The target was a bacterial UspA domain-containing protein.

Target sequence: MKLLVAYNGTKESEAVLELAKSHSKIFGAKLVVISSSEGGKGEKLEDINKIKRDLENIQEELSKNGIECEVEQLARGLTPGEDIVLYAEENDIDQIYVGIRKKSRTSKLILGSTAQFIILKAKCPVTSVK

Starting binder sequence: SKEEVFEVWLEGLKEAAKALDGELTIEISRSQFEKMIKMLGLSEEELREMRRKFEEYIRELKAQ

A model of the two together, with the target as the first chain:
């Protein structure tokens, strides 16, 4: 069983990673932590490098906790939502985990275009976490 | 447990539904439910309980 975590360095993606870690232990599942970059002209090298460091740290932490894992930083010229959905199909992902942004001191939720696309288009279950 | 995984998924779906179009929300919710129960591989008793909770959510959506 493989659980995919959509990671973008936000607190919401960190929260969904923690949930996926808990579920990986319930299922004895492998975690696949995916960041996706469109590779557009507006991307900063420092943001790319931060995500790279984050993924390396996540892989080390997961390994220390005995969780089978893989991390990937995708740059396939797709939007993040398209990239994640396609990756999940290509790699037989059993469930996708995405974060939902919560506004501070309000109960309003913001469903980003990436999370919305994944929920609408994925062929596996999608668990969203606030 | 399978129940814990289902409950977290359902709560996440409820929160996401607040940002979605109401008509599409029911259709997408049912599609997601079928995928979830297939993934979990439920007994008849487990499926009956999880379907009951899911249909309660659908009724709440229709009442909005």
């Amino acid at each position: 069983m493989k659980l995919l975590v959509a990671y973008n360095g936000t607190k919401e993606s960190e929260a969904v990673l923690e949930l996926a870690k808990s579920h990986s232990k319930i299922f004895g599942a492998k975690l696949v932590v995916i960041s996706s970059s469109e590779g557009g002209k507006g991307e900063k090298l420092e943001d790319i490098n931060k995500i790279k460091r984050d993924l390396e740290n996540i892989q080390e932490e997961l390994s220390k906790n005995g969780i089978e894992c893989e991390v990937e930083q995708l740059a396939r010229g797709l939007t993040p939502g398209e990239d994640i959905v396609l990756y999940a199909e290509e790699n037989d992902i059993d469930q996708i985990y995405v974060g939902i942004r919560k506004k501070s001191r309000t109960s309003k939720l913001i469903l980003g275009s990436t999370a919305q696309f994944i929920i609408l288009k994925a062929k596996c279950p999608v668990t969203s976490v606030k | 447990s399978k129940e814990e995984v289902f409950e977290v998924w359902l709560e996440g779906l409820k929160e996401a539904a607040k940002a979605l179009d109401g008509e599409l929300t029911i259709e997408i919710s049912r599609s997601q439910f079928e995928k979830m129960i297939k993934m979990l591989g439920l007994s008849e008793e487990e499926l009956r309980e999880m379907r009951r909770k899911f249909e309660e959510y659908i009724r709440e959506l229709k009442a909005q």

All structures and binding effects described here were predicted by computation, not measured in a laboratory.

## Glu15Asp

The predicted effect of Glu15Asp on binding was favorable. In the binder's first helix, glutamate and aspartate both lay against target Leu109 and Lys130 and formed a salt bridge with the lysine. A hydrogen bond from the backbone of binder Gly12 to target Ser128 was lost. The shorter acid may have held its charge in place with less flexibility, but the contacts did not explain the gain. This variant became the best design so far.

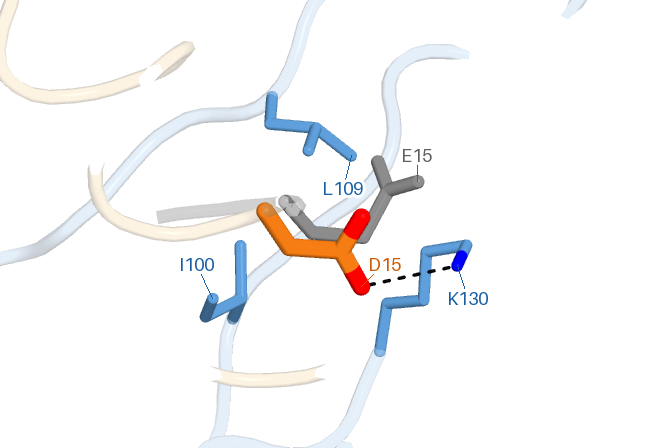
Glu15Asp with target Ile100, Leu109 and Lys130, showing the old side chain in gray, the new one in orange and target residues in blue. Dashes in these pictures mark polar contacts in a single prediction; the text goes by what most predictions agree on, which may be fewer bonds.

## Leu24Phe and Arg30Lys

Leu24Phe and Arg30Lys in the binder were together expected to raise affinity for the target. Leu24, in a loop, had grazed target Ile119 and Leu120, whereas phenylalanine found no lasting partner. Position 30, in the second helix, had none before or after. Elsewhere, binder Ala19 gained contact with target Ile110, and binder Gln32 lost its hydrogen bond to the backbone of target Cys124. The cause of the improvement was unclear, and both changes were carried forward with Asp15.

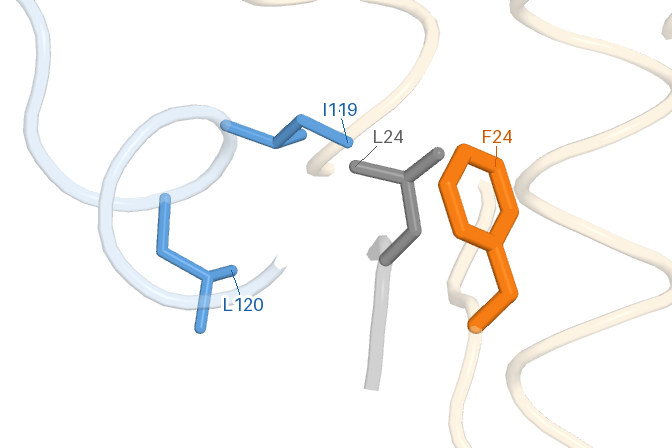
Leu24Phe with target Ile119 and Leu120.

## Ile28Gln and Lys35Ala

Modelled binding after Ile28Gln and Lys35Ala, both in the second helix, was weaker than for the best design so far. Position 28 traded nonpolar contact with target Leu120 for a hydrogen bond to its backbone. Lys35 had stretched along target Lys123, Cys124 and Pro125 and hydrogen-bonded to the backbone of Ala122; alanine reached only Pro125. Contacts along the binder's first helix also rearranged. This variant could not separate the two changes, and neither was kept.

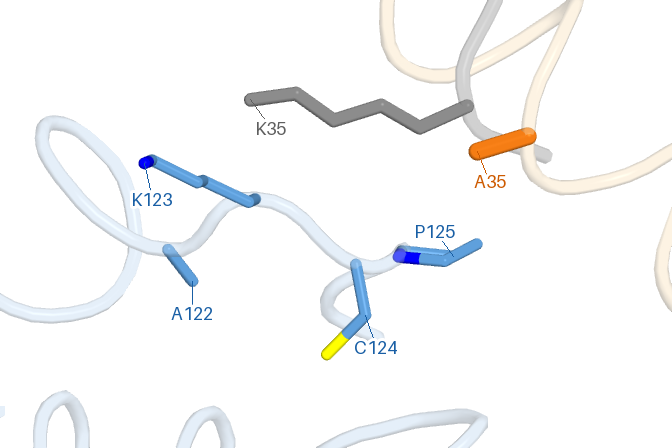
Lys35Ala with target Ala122, Lys123, Cys124 and Pro125.

## Lys18Ala and Met36Leu

The computed effect of Lys18Ala with Met36Leu was strongly detrimental. Position 18, in the first helix, had no stable contact with the target as either residue. In the second helix, Leu36 still rested against target Pro125, as methionine had. Binder Ala19 lost contact with target Ile110, but that seemed too little to explain so large a drop. The pair was discarded.

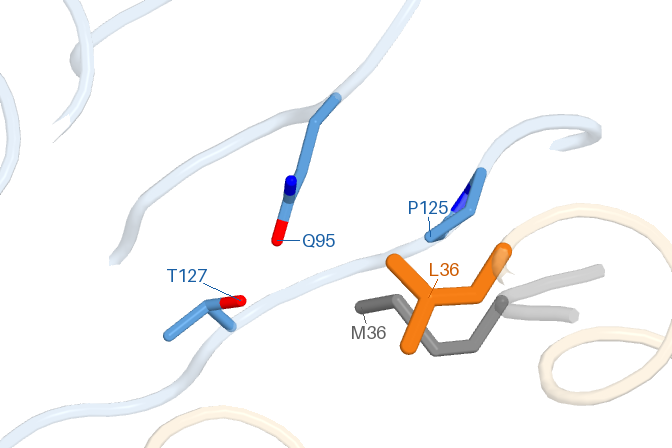
Met36Leu with target Gln95, Pro125 and Thr127.

## Met36Leu

Met36Leu alone was expected to lower affinity sharply, so it did not need Lys18Ala to do harm. Where methionine had sat against target Pro125, leucine only brushed Gln95 and Pro125. The binder shifted on the target, and its Leu20 lost contact with target Gln116. Both side chains are hydrophobic, which suggested a problem of shape: flexible, unbranched methionine may fit where branched leucine cannot. Met36 was retained.

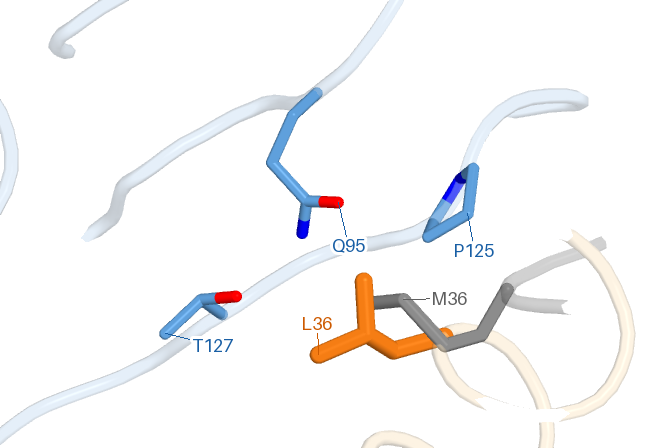
Met36Leu beside target Gln95, Pro125 and Thr127.

## Glu4Gln

Predicted binding after Glu4Gln was about the same. Near the start of the first helix, glutamate had lightly touched target Ser22 and Ile26, and glutamine just reached Ile26. With no salt bridge to the target at stake, the charge probably mattered little. The change was not adopted.

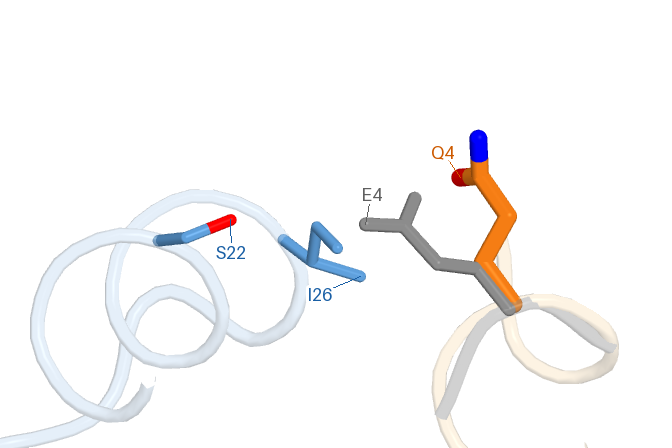
Glu4Gln with target Ser22 and Ile26.

## Trp9Lys

The modelled effect of Trp9Lys on binding was severely detrimental. Trp9, in the first helix, had made only glancing contact with Val126 and Thr127 in a target strand, yet the lysine variant could not be placed reliably on the target. The large aromatic ring may have supported the binder's own core, a role that a charged side chain would fill poorly. Trp9 stayed.

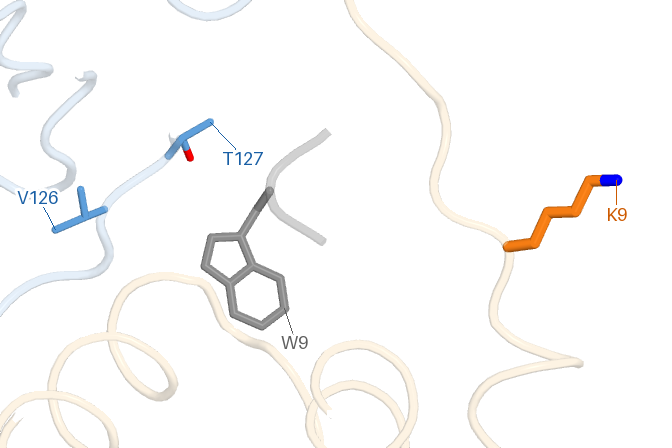
Trp9Lys with target Val126 and Thr127, the variant overlaid on the earlier design's pose.

## Lys35Ala and Glu55Asp

Lys35Ala and Glu55Asp in the binder were expected to lower affinity. Ala35 still met target Cys124 and Pro125, but lost the contact with Lys123 and the hydrogen bond to the Ala122 backbone. Position 55, in the third helix, made no persistent contact either way. Since both variants carrying Lys35Ala fared worse, losing the lysine's reach and amino group was the likely cause, although it was never tested alone. Both changes were dropped.

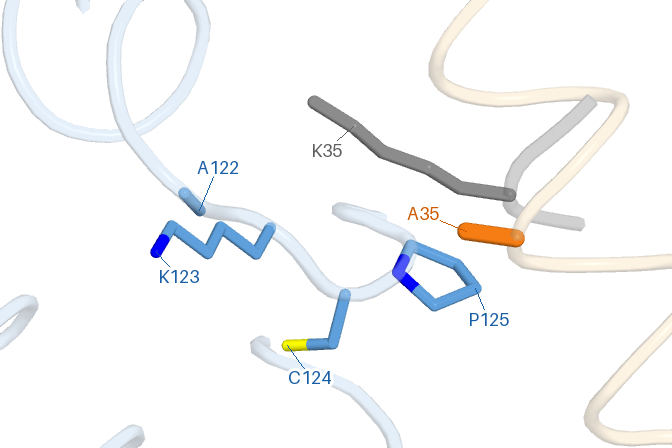
Lys35Ala beside target Ala122, Lys123, Cys124 and Pro125.

## Gln32Val

Computed binding after Gln32Val was much weaker. From the second helix, glutamine had touched target Pro125 and hydrogen-bonded to the backbone of Val126. Valine kept the proline contact, but its side chain cannot form hydrogen bonds. Nearby, binder Lys35 lost its bond to target Ala122 and its contact with Cys124. New contacts along the first helix did not compensate, suggesting that Gln32 anchored this part of the interface. The glutamine was kept.

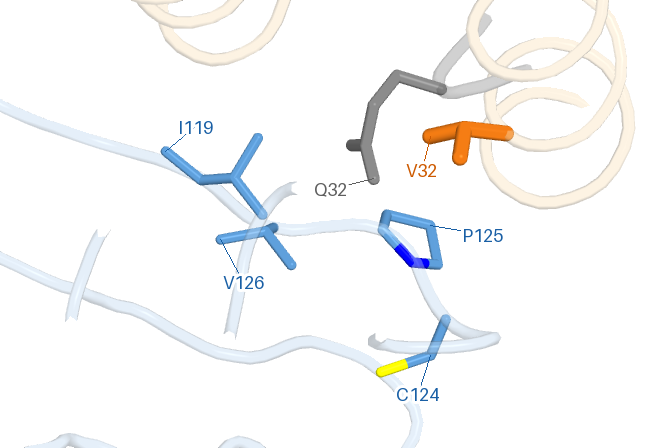
Gln32Val with target Ile119, Cys124, Pro125 and Val126.

## Asp15Ala

The effect of Asp15Ala on binding was predicted to be detrimental. Alanine removed the first helix's salt bridge to target Lys130 and only skimmed Ile100, Leu109 and Lys130. Both the missing charge and the looser fit could have contributed, and the best design so far kept its aspartate.

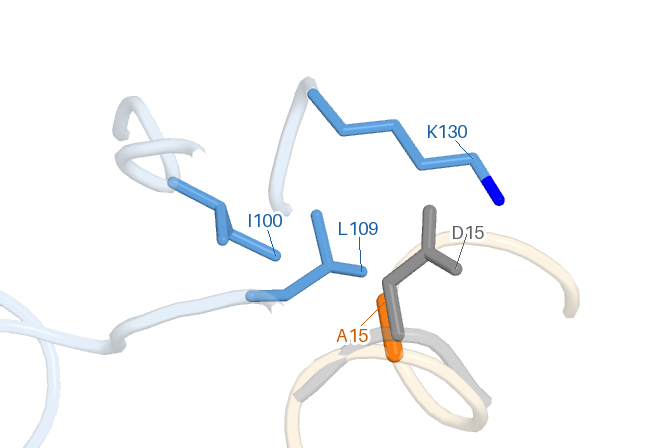
Asp15Ala with target Ile100, Leu109 and Lys130.

## Asp15Ile

Asp15Ile in the binder was expected to lower affinity greatly. Isoleucine kept contact with target Leu109 and Lys130 and added Ile100, but offered no salt bridge. Binder Ala19 also came away from target Leu109 and Ile110. Hydrophobic contact apparently could not replace the charge pair, and the branched bulk may have disturbed neighboring packing, which would explain a larger loss than with alanine. Asp15 again remained.

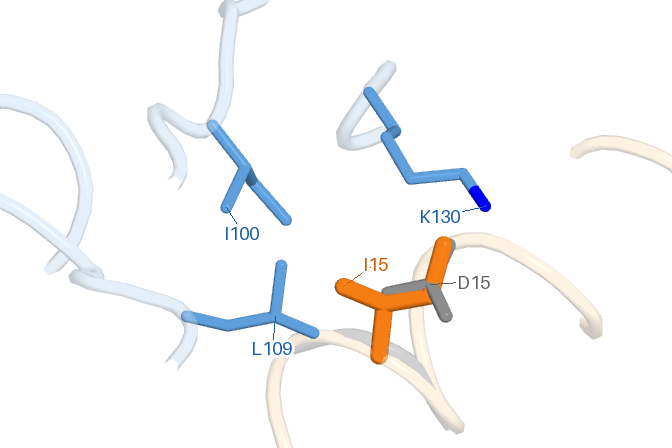
Asp15Ile with target Ile100, Leu109 and Lys130.

## Asp21Gly and Met36Leu

Binding after Asp21Gly and Met36Leu was predicted to be far weaker, with no dependable placement on the target. Asp21, in the loop after the first helix, had formed a salt bridge with target Lys108, and binder Met36 had rested on target Pro125. Glycine removed the charge and may have loosened the loop. However, Met36Leu was already very damaging alone, so the cost of Asp21Gly remained unknown. Neither change was kept.

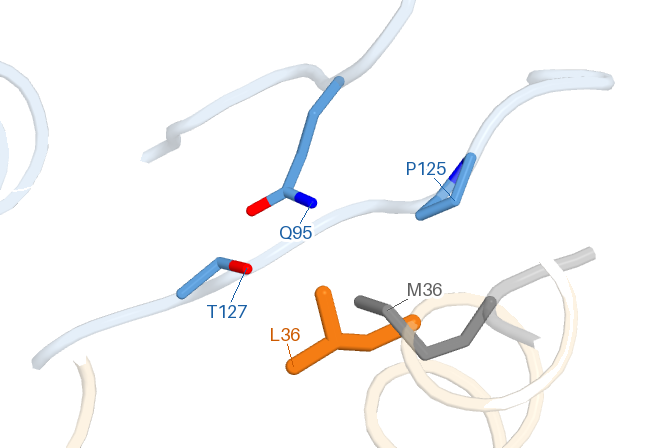
Met36Leu near target Gln95, Pro125 and Thr127.

## Ala16Met

The computed effect of Ala16Met was roughly neutral. In the first helix, alanine had been in marginal contact with target Ile100, Leu111, Ile119 and Ser128, while methionine settled against Leu111, Ile119 and Val126. Binder Trp9 gained a hydrogen bond to the backbone of target Val126, and binder Ile28 and Gln32 both reached target Ile119. This hydrophobic patch seemed to have room for a longer side chain, but the extra contacts brought no clear benefit, and the change was left out.

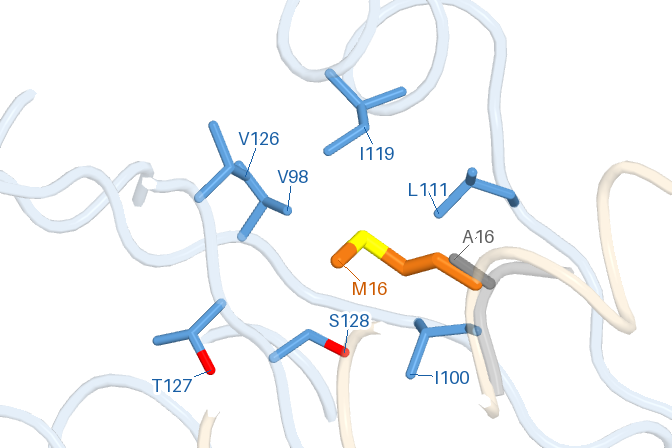
Ala16Met with target Val98, Ile100, Leu111, Ile119, Val126, Thr127 and Ser128.

## Val5Glu

Val5Glu in the binder was expected to reduce affinity severely. Early in the first helix, valine had nestled against His23, Ile26 and Phe27 on a target helix. With glutamate, no trustworthy arrangement of the complex emerged. Burying a charge against this largely nonpolar surface was probably too costly, and Val5 was retained.

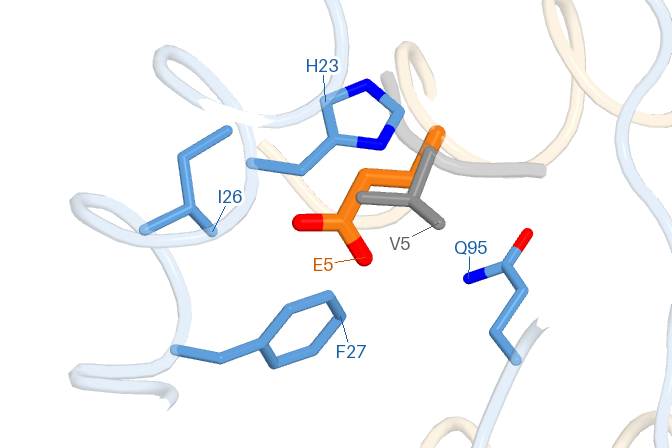
Val5Glu with target His23, Ile26, Phe27 and Gln95, the variant overlaid on the earlier design's pose.

## Glu3Met and Glu11Asp

Modelled binding after Glu3Met and Glu11Asp, both in the first helix, was essentially unchanged. Position 3 did not engage the target consistently as either residue. Glu11 had just reached target Lys130, and the shorter aspartate lost that faint contact. Both positions appeared peripheral, and neither change was carried forward.

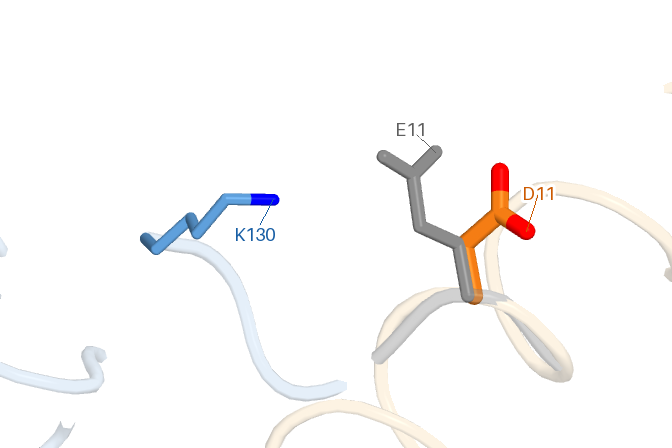
Glu11Asp with target Lys130.

## Ile28Gln and Ser29Met

The predicted effect of Ile28Gln with Ser29Met was about neutral. Gln28 again replaced packing against target Leu120 with a hydrogen bond to its backbone, while neighboring position 29 had no regular partner before or after. In the first helix, binder Gly12, Ala16 and Leu20 gained contacts as Val8 and Ala19 lost some. These exchanges may have balanced out. Glutamine was thus tolerated at position 28 in this pairing, but the best design so far was unchanged.

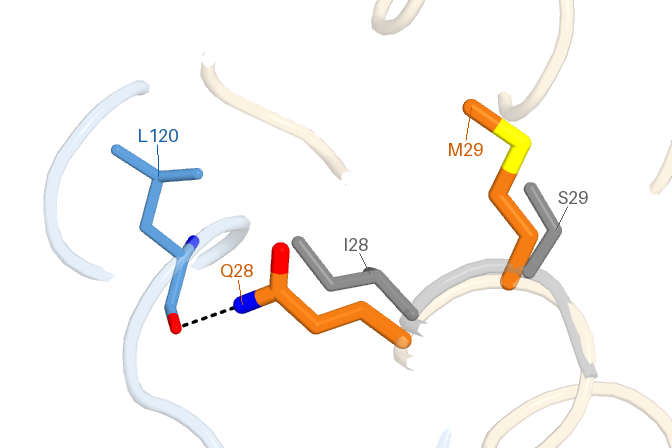
Ile28Gln and Ser29Met with target Leu120, the old binder overlaid on the new pose.

## Leu40Phe

Leu40Phe in the binder was expected to weaken affinity drastically. Leucine, in the second helix, had leaned against target Phe27, and the variant's position on the target was too uncertain to assign contacts. Aromatic rings can pair well, but the larger, more rigid side chain may not have fitted here. Leu40 stayed.

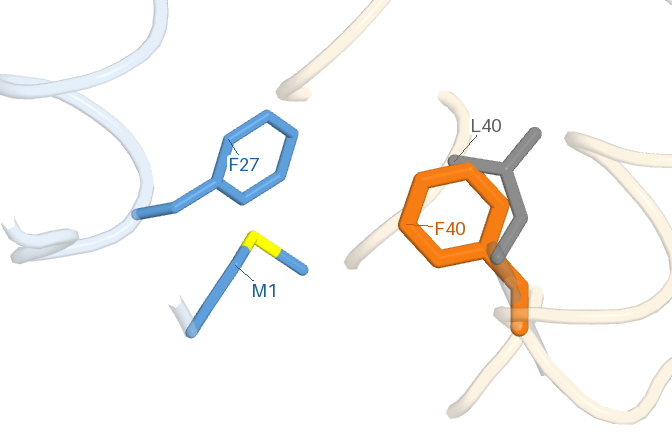
Leu40Phe with target Met1 and Phe27.

## Lys18Ala and Ile28Gln

Computed binding after Lys18Ala and Ile28Gln was weaker. Position 18 still lacked a lasting contact, and Gln28 again swapped packing against target Leu120 for a backbone hydrogen bond. Despite gains at binder Gly12, Ala16 and Leu20, binder Ala19 lost target Leu109 and Ile110, and binder Lys35 lost its bond to target Ala122. That bond had survived when Ile28Gln was paired with Ser29Met, so its loss may have mattered. Neither change could be blamed alone, and both were dropped.

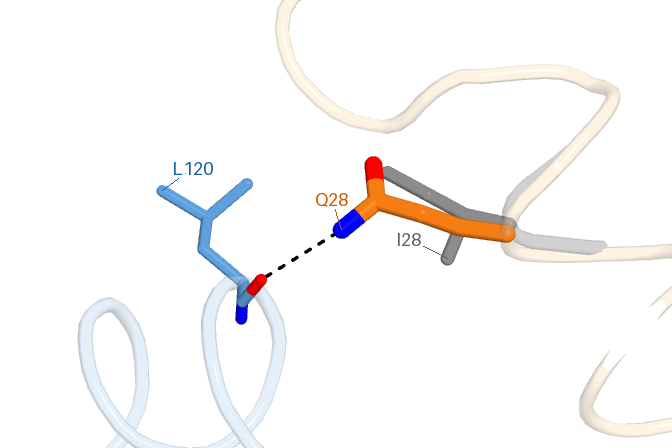
Ile28Gln with target Leu120, the old binder overlaid on the new pose.

## The best design and what the target favored

The best design overall came from the second variant and carried Glu15Asp, Leu24Phe and Arg30Lys. Its predicted binding was far better than that of the starting binder, and its interface was modelled with confidence.

Final binder sequence: SKEEVFEVWLEGLKDAAKALDGEFTIEISKSQFEKMIKMLGLSEEELREMRRKFEEYIRELKAQ

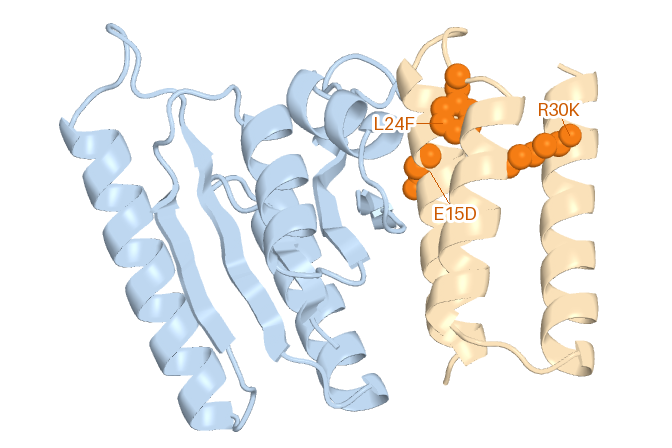
The whole final complex, with the target in pale blue, the binder in pale orange and side chains that differ from the start as orange spheres.

In the binder's first helix, the predictions favored an acid at position 15, preferably aspartate, paired with target Lys130. Nonpolar residues lay on either side: binder Val5 and Val8 covered the target helix bearing Leu19, His23, Ile26 and Phe27, while binder Ala19 and Leu20 covered target Leu109 to Leu111 and Gln116. In the following loop, binder Asp21 supplied a salt bridge to target Lys108, though its value was never isolated.

In the second helix, the predictions favored long side chains around target Pro125: glutamine at 32 and probably lysine at 35 to hydrogen-bond to the target backbone, and unbranched methionine at 36. Binder Met39 also met this proline, while binder Ile28 and Leu40 made hydrophobic contact with target Leu120 and Phe27, respectively.

The predictions argued against glutamate at position 5, lysine in place of Trp9, nonpolar replacements at 15 or 32, leucine at 36 and phenylalanine at 40. Added contact, as with Ala16Met, was not enough to improve predicted binding, which appeared to depend more on keeping the Lys130 charge pair, the backbone hydrogen bonds from positions 32 and 35, and hydrophobic side chains of a fitting shape.